The target is stage VI sporulation protein F from Paenibacillaceae.

Target sequence: MRYVEYGISPELVQAVKERLKDPGLREQVKAMLQGVTKEHLQHPAAIRQLIASVSYVIDIAIDEQQTASITQFVLDQKIDPNNMFHLIKLWGMFR

Starting nanobody, numbered sequentially along the chain: QVQLQESGGGLVQPGGSLRLSCAASGRDFEDYNMSWFRQAPGKEREFVAVAAAFLYRTFYADSVQGRFTVSRDDAKNTVYLQMNSLKPEDTAVYYCAISRDGPDESSVDYWGQGTQVTVSS

Nothing here was measured: every structure and every effect on binding is a model's prediction.

## Round 1: P103K

Is the P103K variant a weaker or stronger partner for the target? Weaker, the model predicts. In CDR3, P103 rests against the target's M84, F85 and I88, whereas lysine only grazes F85. Binder D101 also loses its salt bridge to target R95. A flexible, charged side chain probably suits this hydrophobic patch less than a compact ring does.

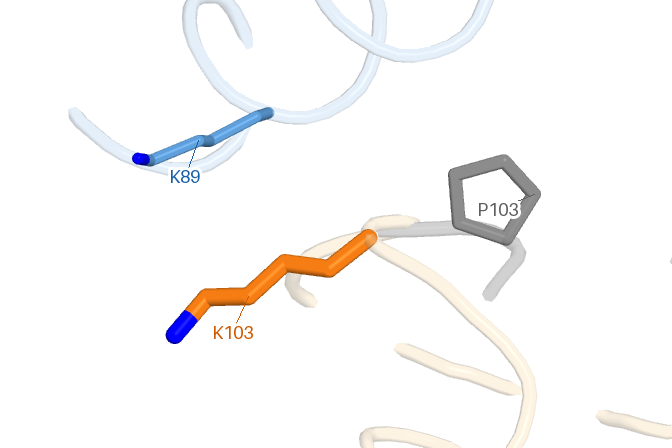
P103K near target K89, with the old binder laid onto the new pose; in close-ups the old side chain is gray, the new one orange and target residues blue. Throughout, dashed lines are the polar contacts of just the one model drawn; the description keeps to bonds found in a majority of the models.

## Round 2: A53K

Could you tell me whether A53K improves affinity for the target? No, predicted affinity drops. A53, in CDR2, lightly touches the target's W91, and with lysine there the model cannot place the binder reliably. There may be too little room for a long, charged side chain.

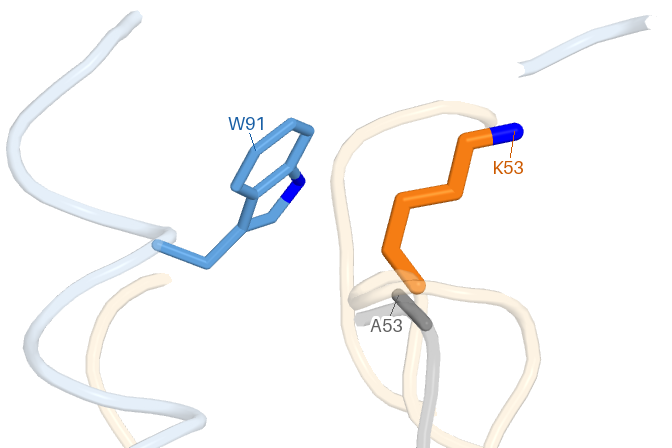
A53K beside target W91.

## Round 3: L55N

Would L55N make the binder better? Probably not; it looks far worse in the model. L55, in CDR2, nestles among the target's helical residues L20, R26, V29 and K30. Asparagine leaves the binding pose uncertain, plausibly because a polar amide cannot replace leucine against these hydrophobic side chains and the carbon stems of arginine and lysine.

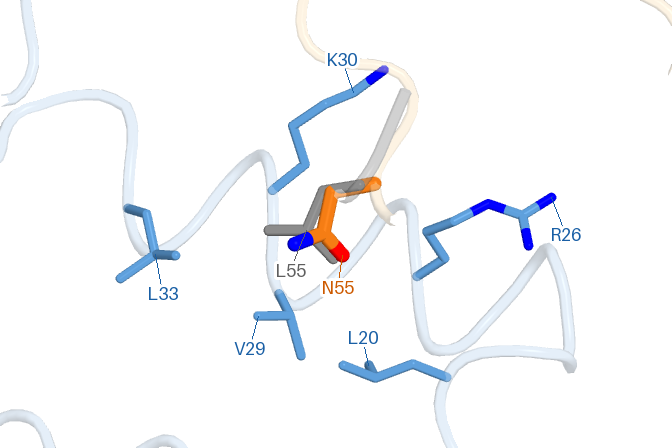
L55N, laid onto the parent's pose, among target L20, R26, V29, K30 and L33.

## Round 4: E30D

I need a binder at least as good as the parent sequence. Does E30D clear that bar? Yes, it is predicted to roughly match it. In CDR1, E30 only brushes the target's K21, while the shorter aspartate forms a salt bridge with it. Binder D31 gains bridges to target K17 and R95 and a hydrogen bond to W91. These contacts bring no evident benefit, and the mutation is not kept.

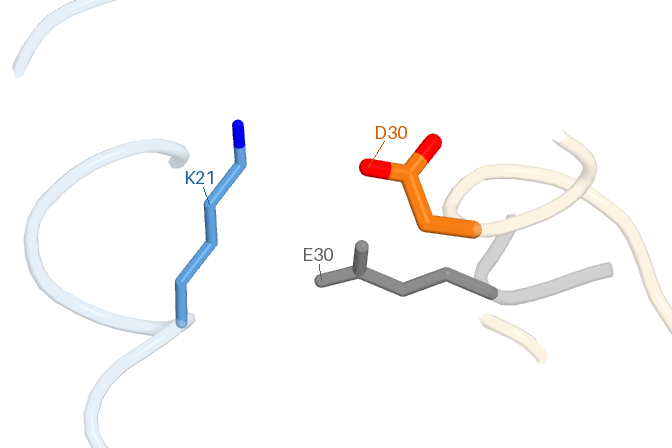
E30D beside target K21.

## Round 5: D101G

Does D101G give the target a weaker or stronger partner? Weaker, by prediction. Glycine gives up the CDR3 salt bridge to target R95 and only skims I88 and K89. Binder N33, F47 and R57 also lose their respective contacts with target I88, M84 and the P81 backbone. The cost could lie in the missing bridge or in this wider shift.

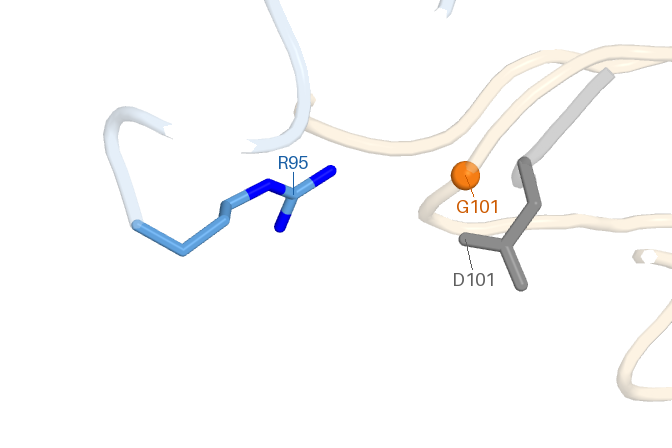
D101G beside target R95.

## Round 6: F54A

Can you tell me whether F54A improves affinity? No, computed affinity is about steady. F54, in CDR2, leans on the target's W91, and alanine still reaches it. The aromatic ring therefore seems dispensable in this parent sequence, which stays unchanged.

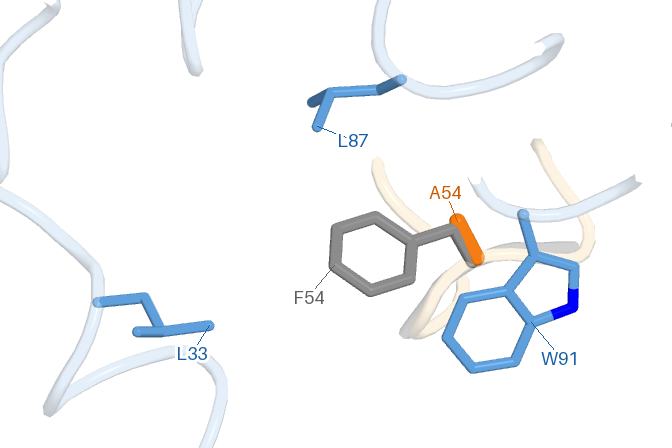
F54A with target L33, L87 and W91.

## Round 7: Y56E

Would Y56E improve the binder? Probably not; the prediction is far worse. Y56, in CDR2, lies against the target's R26. Glutamate might seem a natural partner for arginine, yet no dependable pose emerges. Perhaps this spot needs a large side chain that can lie along R26 more than it needs an opposite charge.

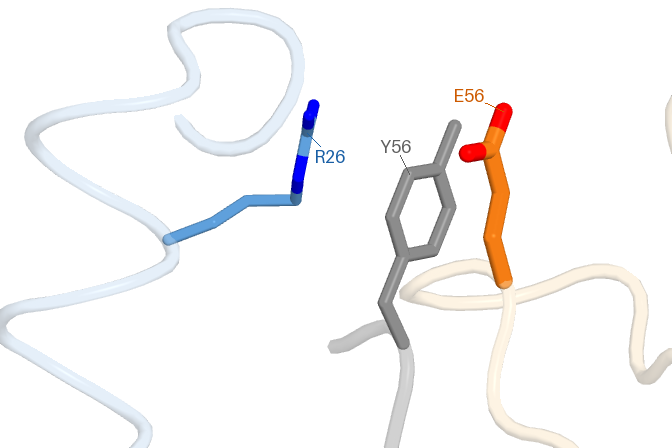
Y56E beside target R26.

## Round 8: E30D/F54T

Is E30D/F54T at least as good as the parent sequence? No, it is predicted to fall far short. The parent's contacts, E30 with target K21 and F54 with target W91, give way to an unresolved pose. E30D alone was neutral, so suspicion falls on F54T or the pairing. Since alanine was tolerated at 54, threonine's branching or hydroxyl group is a likelier problem than the missing ring.

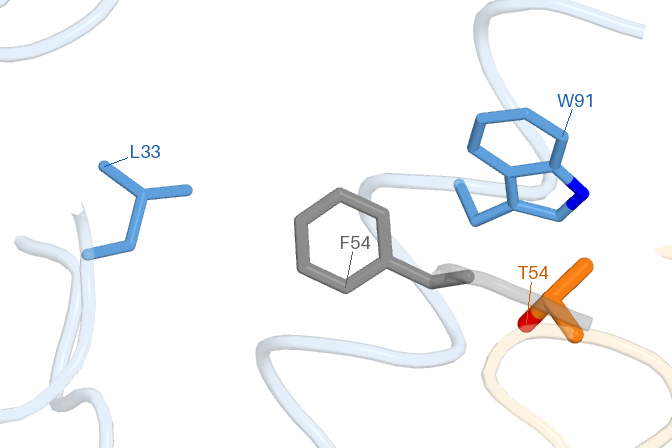
F54T with target L33 and W91.

## Round 9: L55H

Is the L55H variant a weaker or stronger partner? Much weaker, according to the model, which no longer settles on a pose. Histidine's flat, polar ring is presumably a poor substitute for leucine in the hollow formed by target L20, R26, V29 and K30.

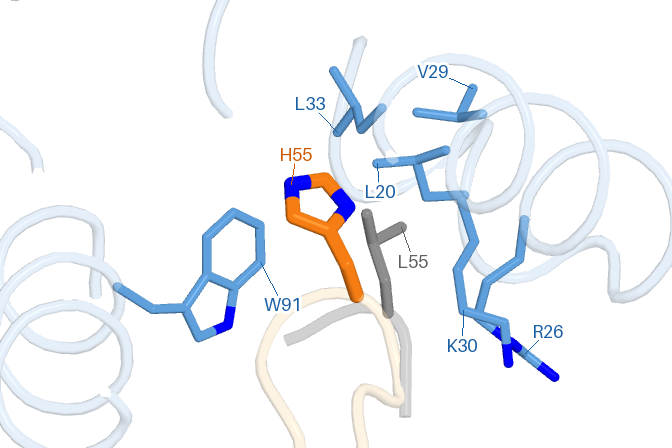
L55H, laid onto the parent's pose, among target L20, R26, V29, K30, L33 and W91.

## Round 10: F59L

I'd be glad to know whether F59L improves affinity. Yes, predicted affinity improves. In CDR2, F59 contacts target M84 and L87, while leucine meets F85 instead. Binder F54 and R57 now reach M84, and D31 bridges to target K17, although N33, F47 and R57 lose the same contacts as in round 5. The smaller hydrophobic side chain may let the loop settle better around M84. This variant becomes the parent sequence.

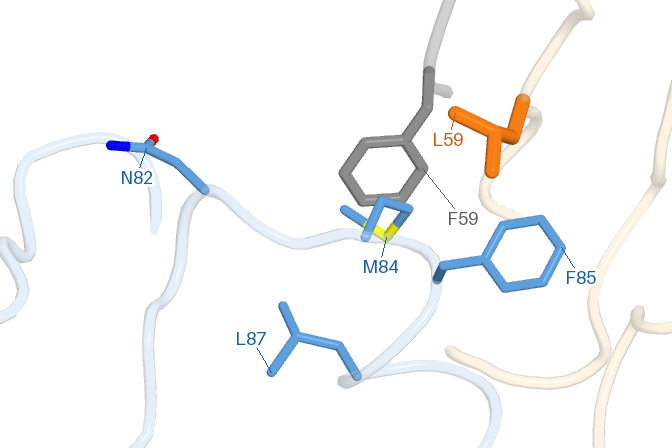
F59L with target N82, M84, F85 and L87.

## Round 11: L55I

Would L55I make the binder better? Probably not; it is modelled as far worse, with no trustworthy pose. Isoleucine matches leucine in size and hydrophobicity but branches closer to the backbone. The site between target L20, R26, V29 and K30 thus appears to select for shape as well as chemistry.

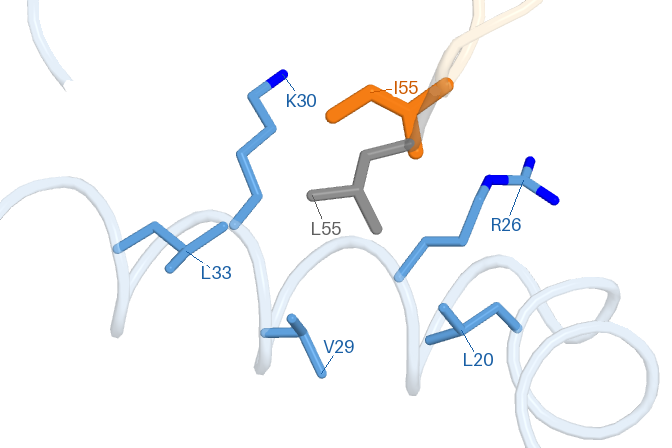
L55I among target L20, R26, V29, K30 and L33.

## Round 12: L55Q/D101W

Does L55Q/D101W meet the standard of the parent sequence? No, the prediction falls far below it. The mutations replace both the leucine seated by target L20 and V29 and the aspartate paired with target R95, and the pose becomes uncertain. Earlier results at 55 make glutamine suspect, but its effect cannot be separated from tryptophan's.

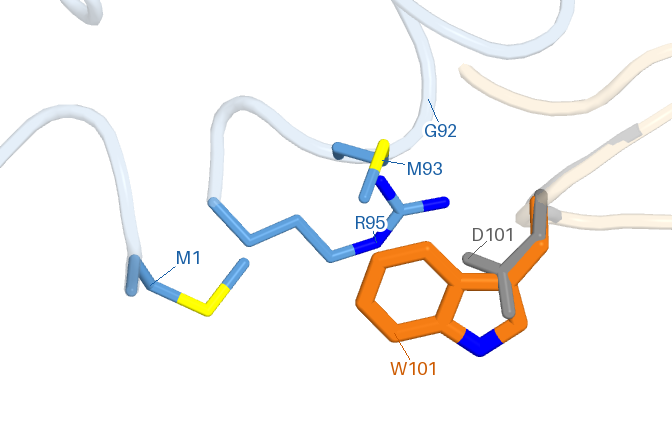
D101W, laid onto the parent's pose, near target M1, G92, M93 and R95.

## Round 13: E30D/D101G

Is the E30D/D101G variant a weaker or stronger partner? Stronger, the model suggests. D30 retains the salt bridge to target K21 that E30 makes in this parent, while G101 trades the R95 bridge for glancing contact with target I88, K89 and G92.

Before F59L, these mutations were individually neutral and harmful, respectively. The contacts do not explain the gain, which may depend on their pairing or on L59. Both are carried forward.

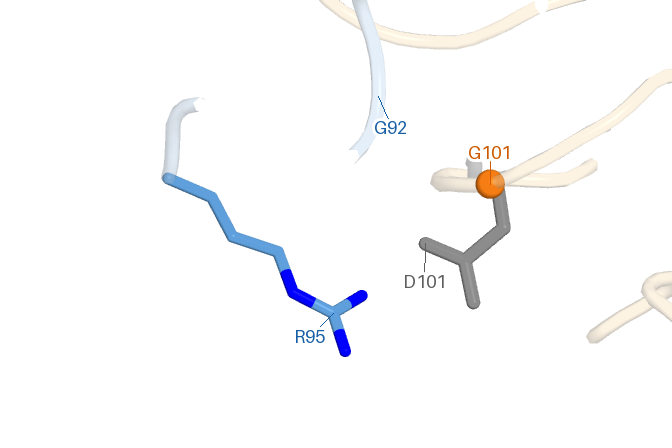
D101G with target G92 and R95.

## Round 14: Y56R

Could you say whether Y56R improves affinity? Yes, predicted affinity improves greatly. Like tyrosine, arginine lies against target R26, despite their shared positive charge. Binder D31 gains a hydrogen bond to target W91, D30 swaps its K21 salt bridge for simple packing, and the L55 backbone loses a hydrogen bond to target K30.

Arginines can stack their flat ends together, which could explain why tyrosine and arginine suit this position while glutamate does not, though the size of the gain remains unexplained. Y56R joins the parent sequence.

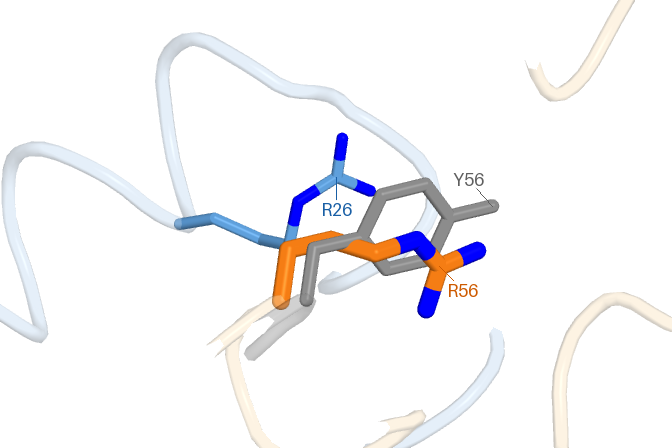
Y56R beside target R26.

## Round 15: L55Y

Would L55Y make this binder better? Probably not; it looks far worse in the prediction, and the binder's placement becomes unreliable. Tyrosine is likely too long and rigid for the space that leucine fills among target L20, R26, V29 and K30.

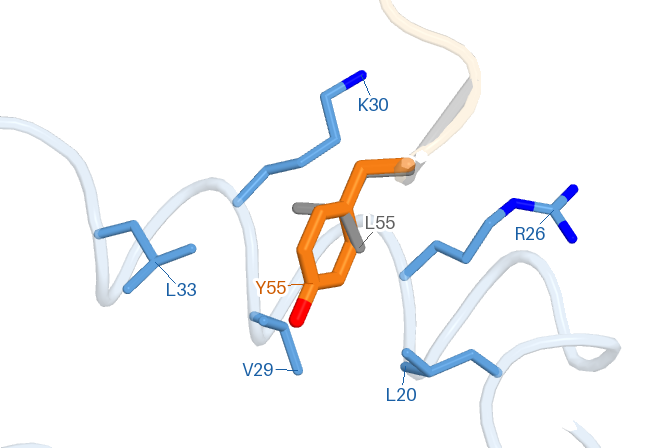
L55Y, laid onto the parent's pose, among target L20, R26, V29, K30 and L33.

## Round 16: D104S

I need to at least equal the parent sequence. Does D104S manage that? Yes, the two are predicted to be about level. D104, in CDR3, sits against target F85, which serine only grazes. Neither that contact nor the charge seems to matter much, and the parent is retained.

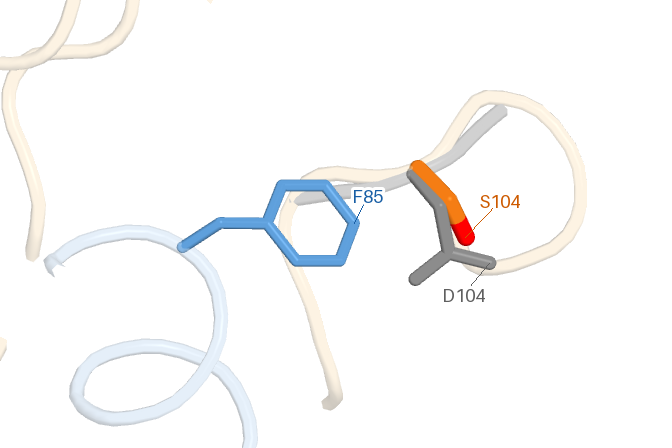
D104S beside target F85.

## What the target wants

The best design carries E30D/Y56R/F59L/D101G and is predicted to be far better than the start, with a confidently modelled interface.

Final sequence: QVQLQESGGGLVQPGGSLRLSCAASGRDFDDYNMSWFRQAPGKEREFVAVAAAFLRRTLYADSVQGRFTVSRDDAKNTVYLQMNSLKPEDTAVYYCAISRGGPDESSVDYWGQGTQVTVSS

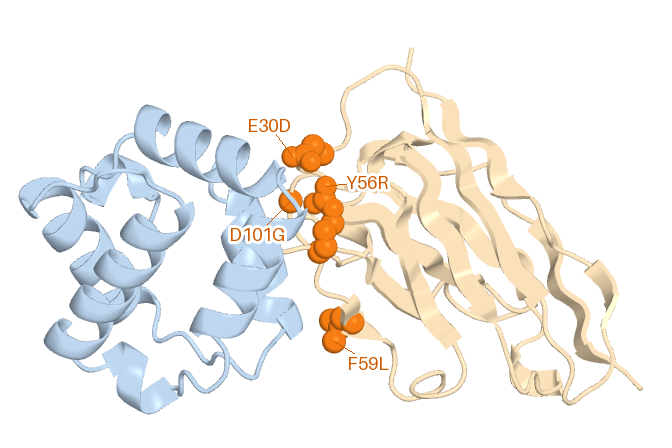
The final complex, with the target pale blue, the binder pale orange and side chains that differ from the start as orange spheres.

The predictions favor an interface centered on CDR2. Binder position 55 needs leucine against target L20, R26, V29 and K30, since every polar, aromatic or differently branched replacement tried gave a far worse variant. Position 56 favors arginine along target R26, with tyrosine workable.

On the target's hydrophobic stretch, the model prefers leucine to phenylalanine at binder position 59, against M84 and F85, and proline to lysine at 103, against F85 and I88. Binder position 54, by target W91, accepted phenylalanine or alanine in the starting design, and 104 tolerates aspartate or serine.

Binder D30 and D31 face the target's K21 and K17, but extra salt bridges alone do not ensure a predicted gain. Glycine at 101 is favored only in company with D30 and L59. The predictions advise against replacing L55, against lysine at 53 or 103, against glutamate at 56 and, less certainly, against threonine at 54.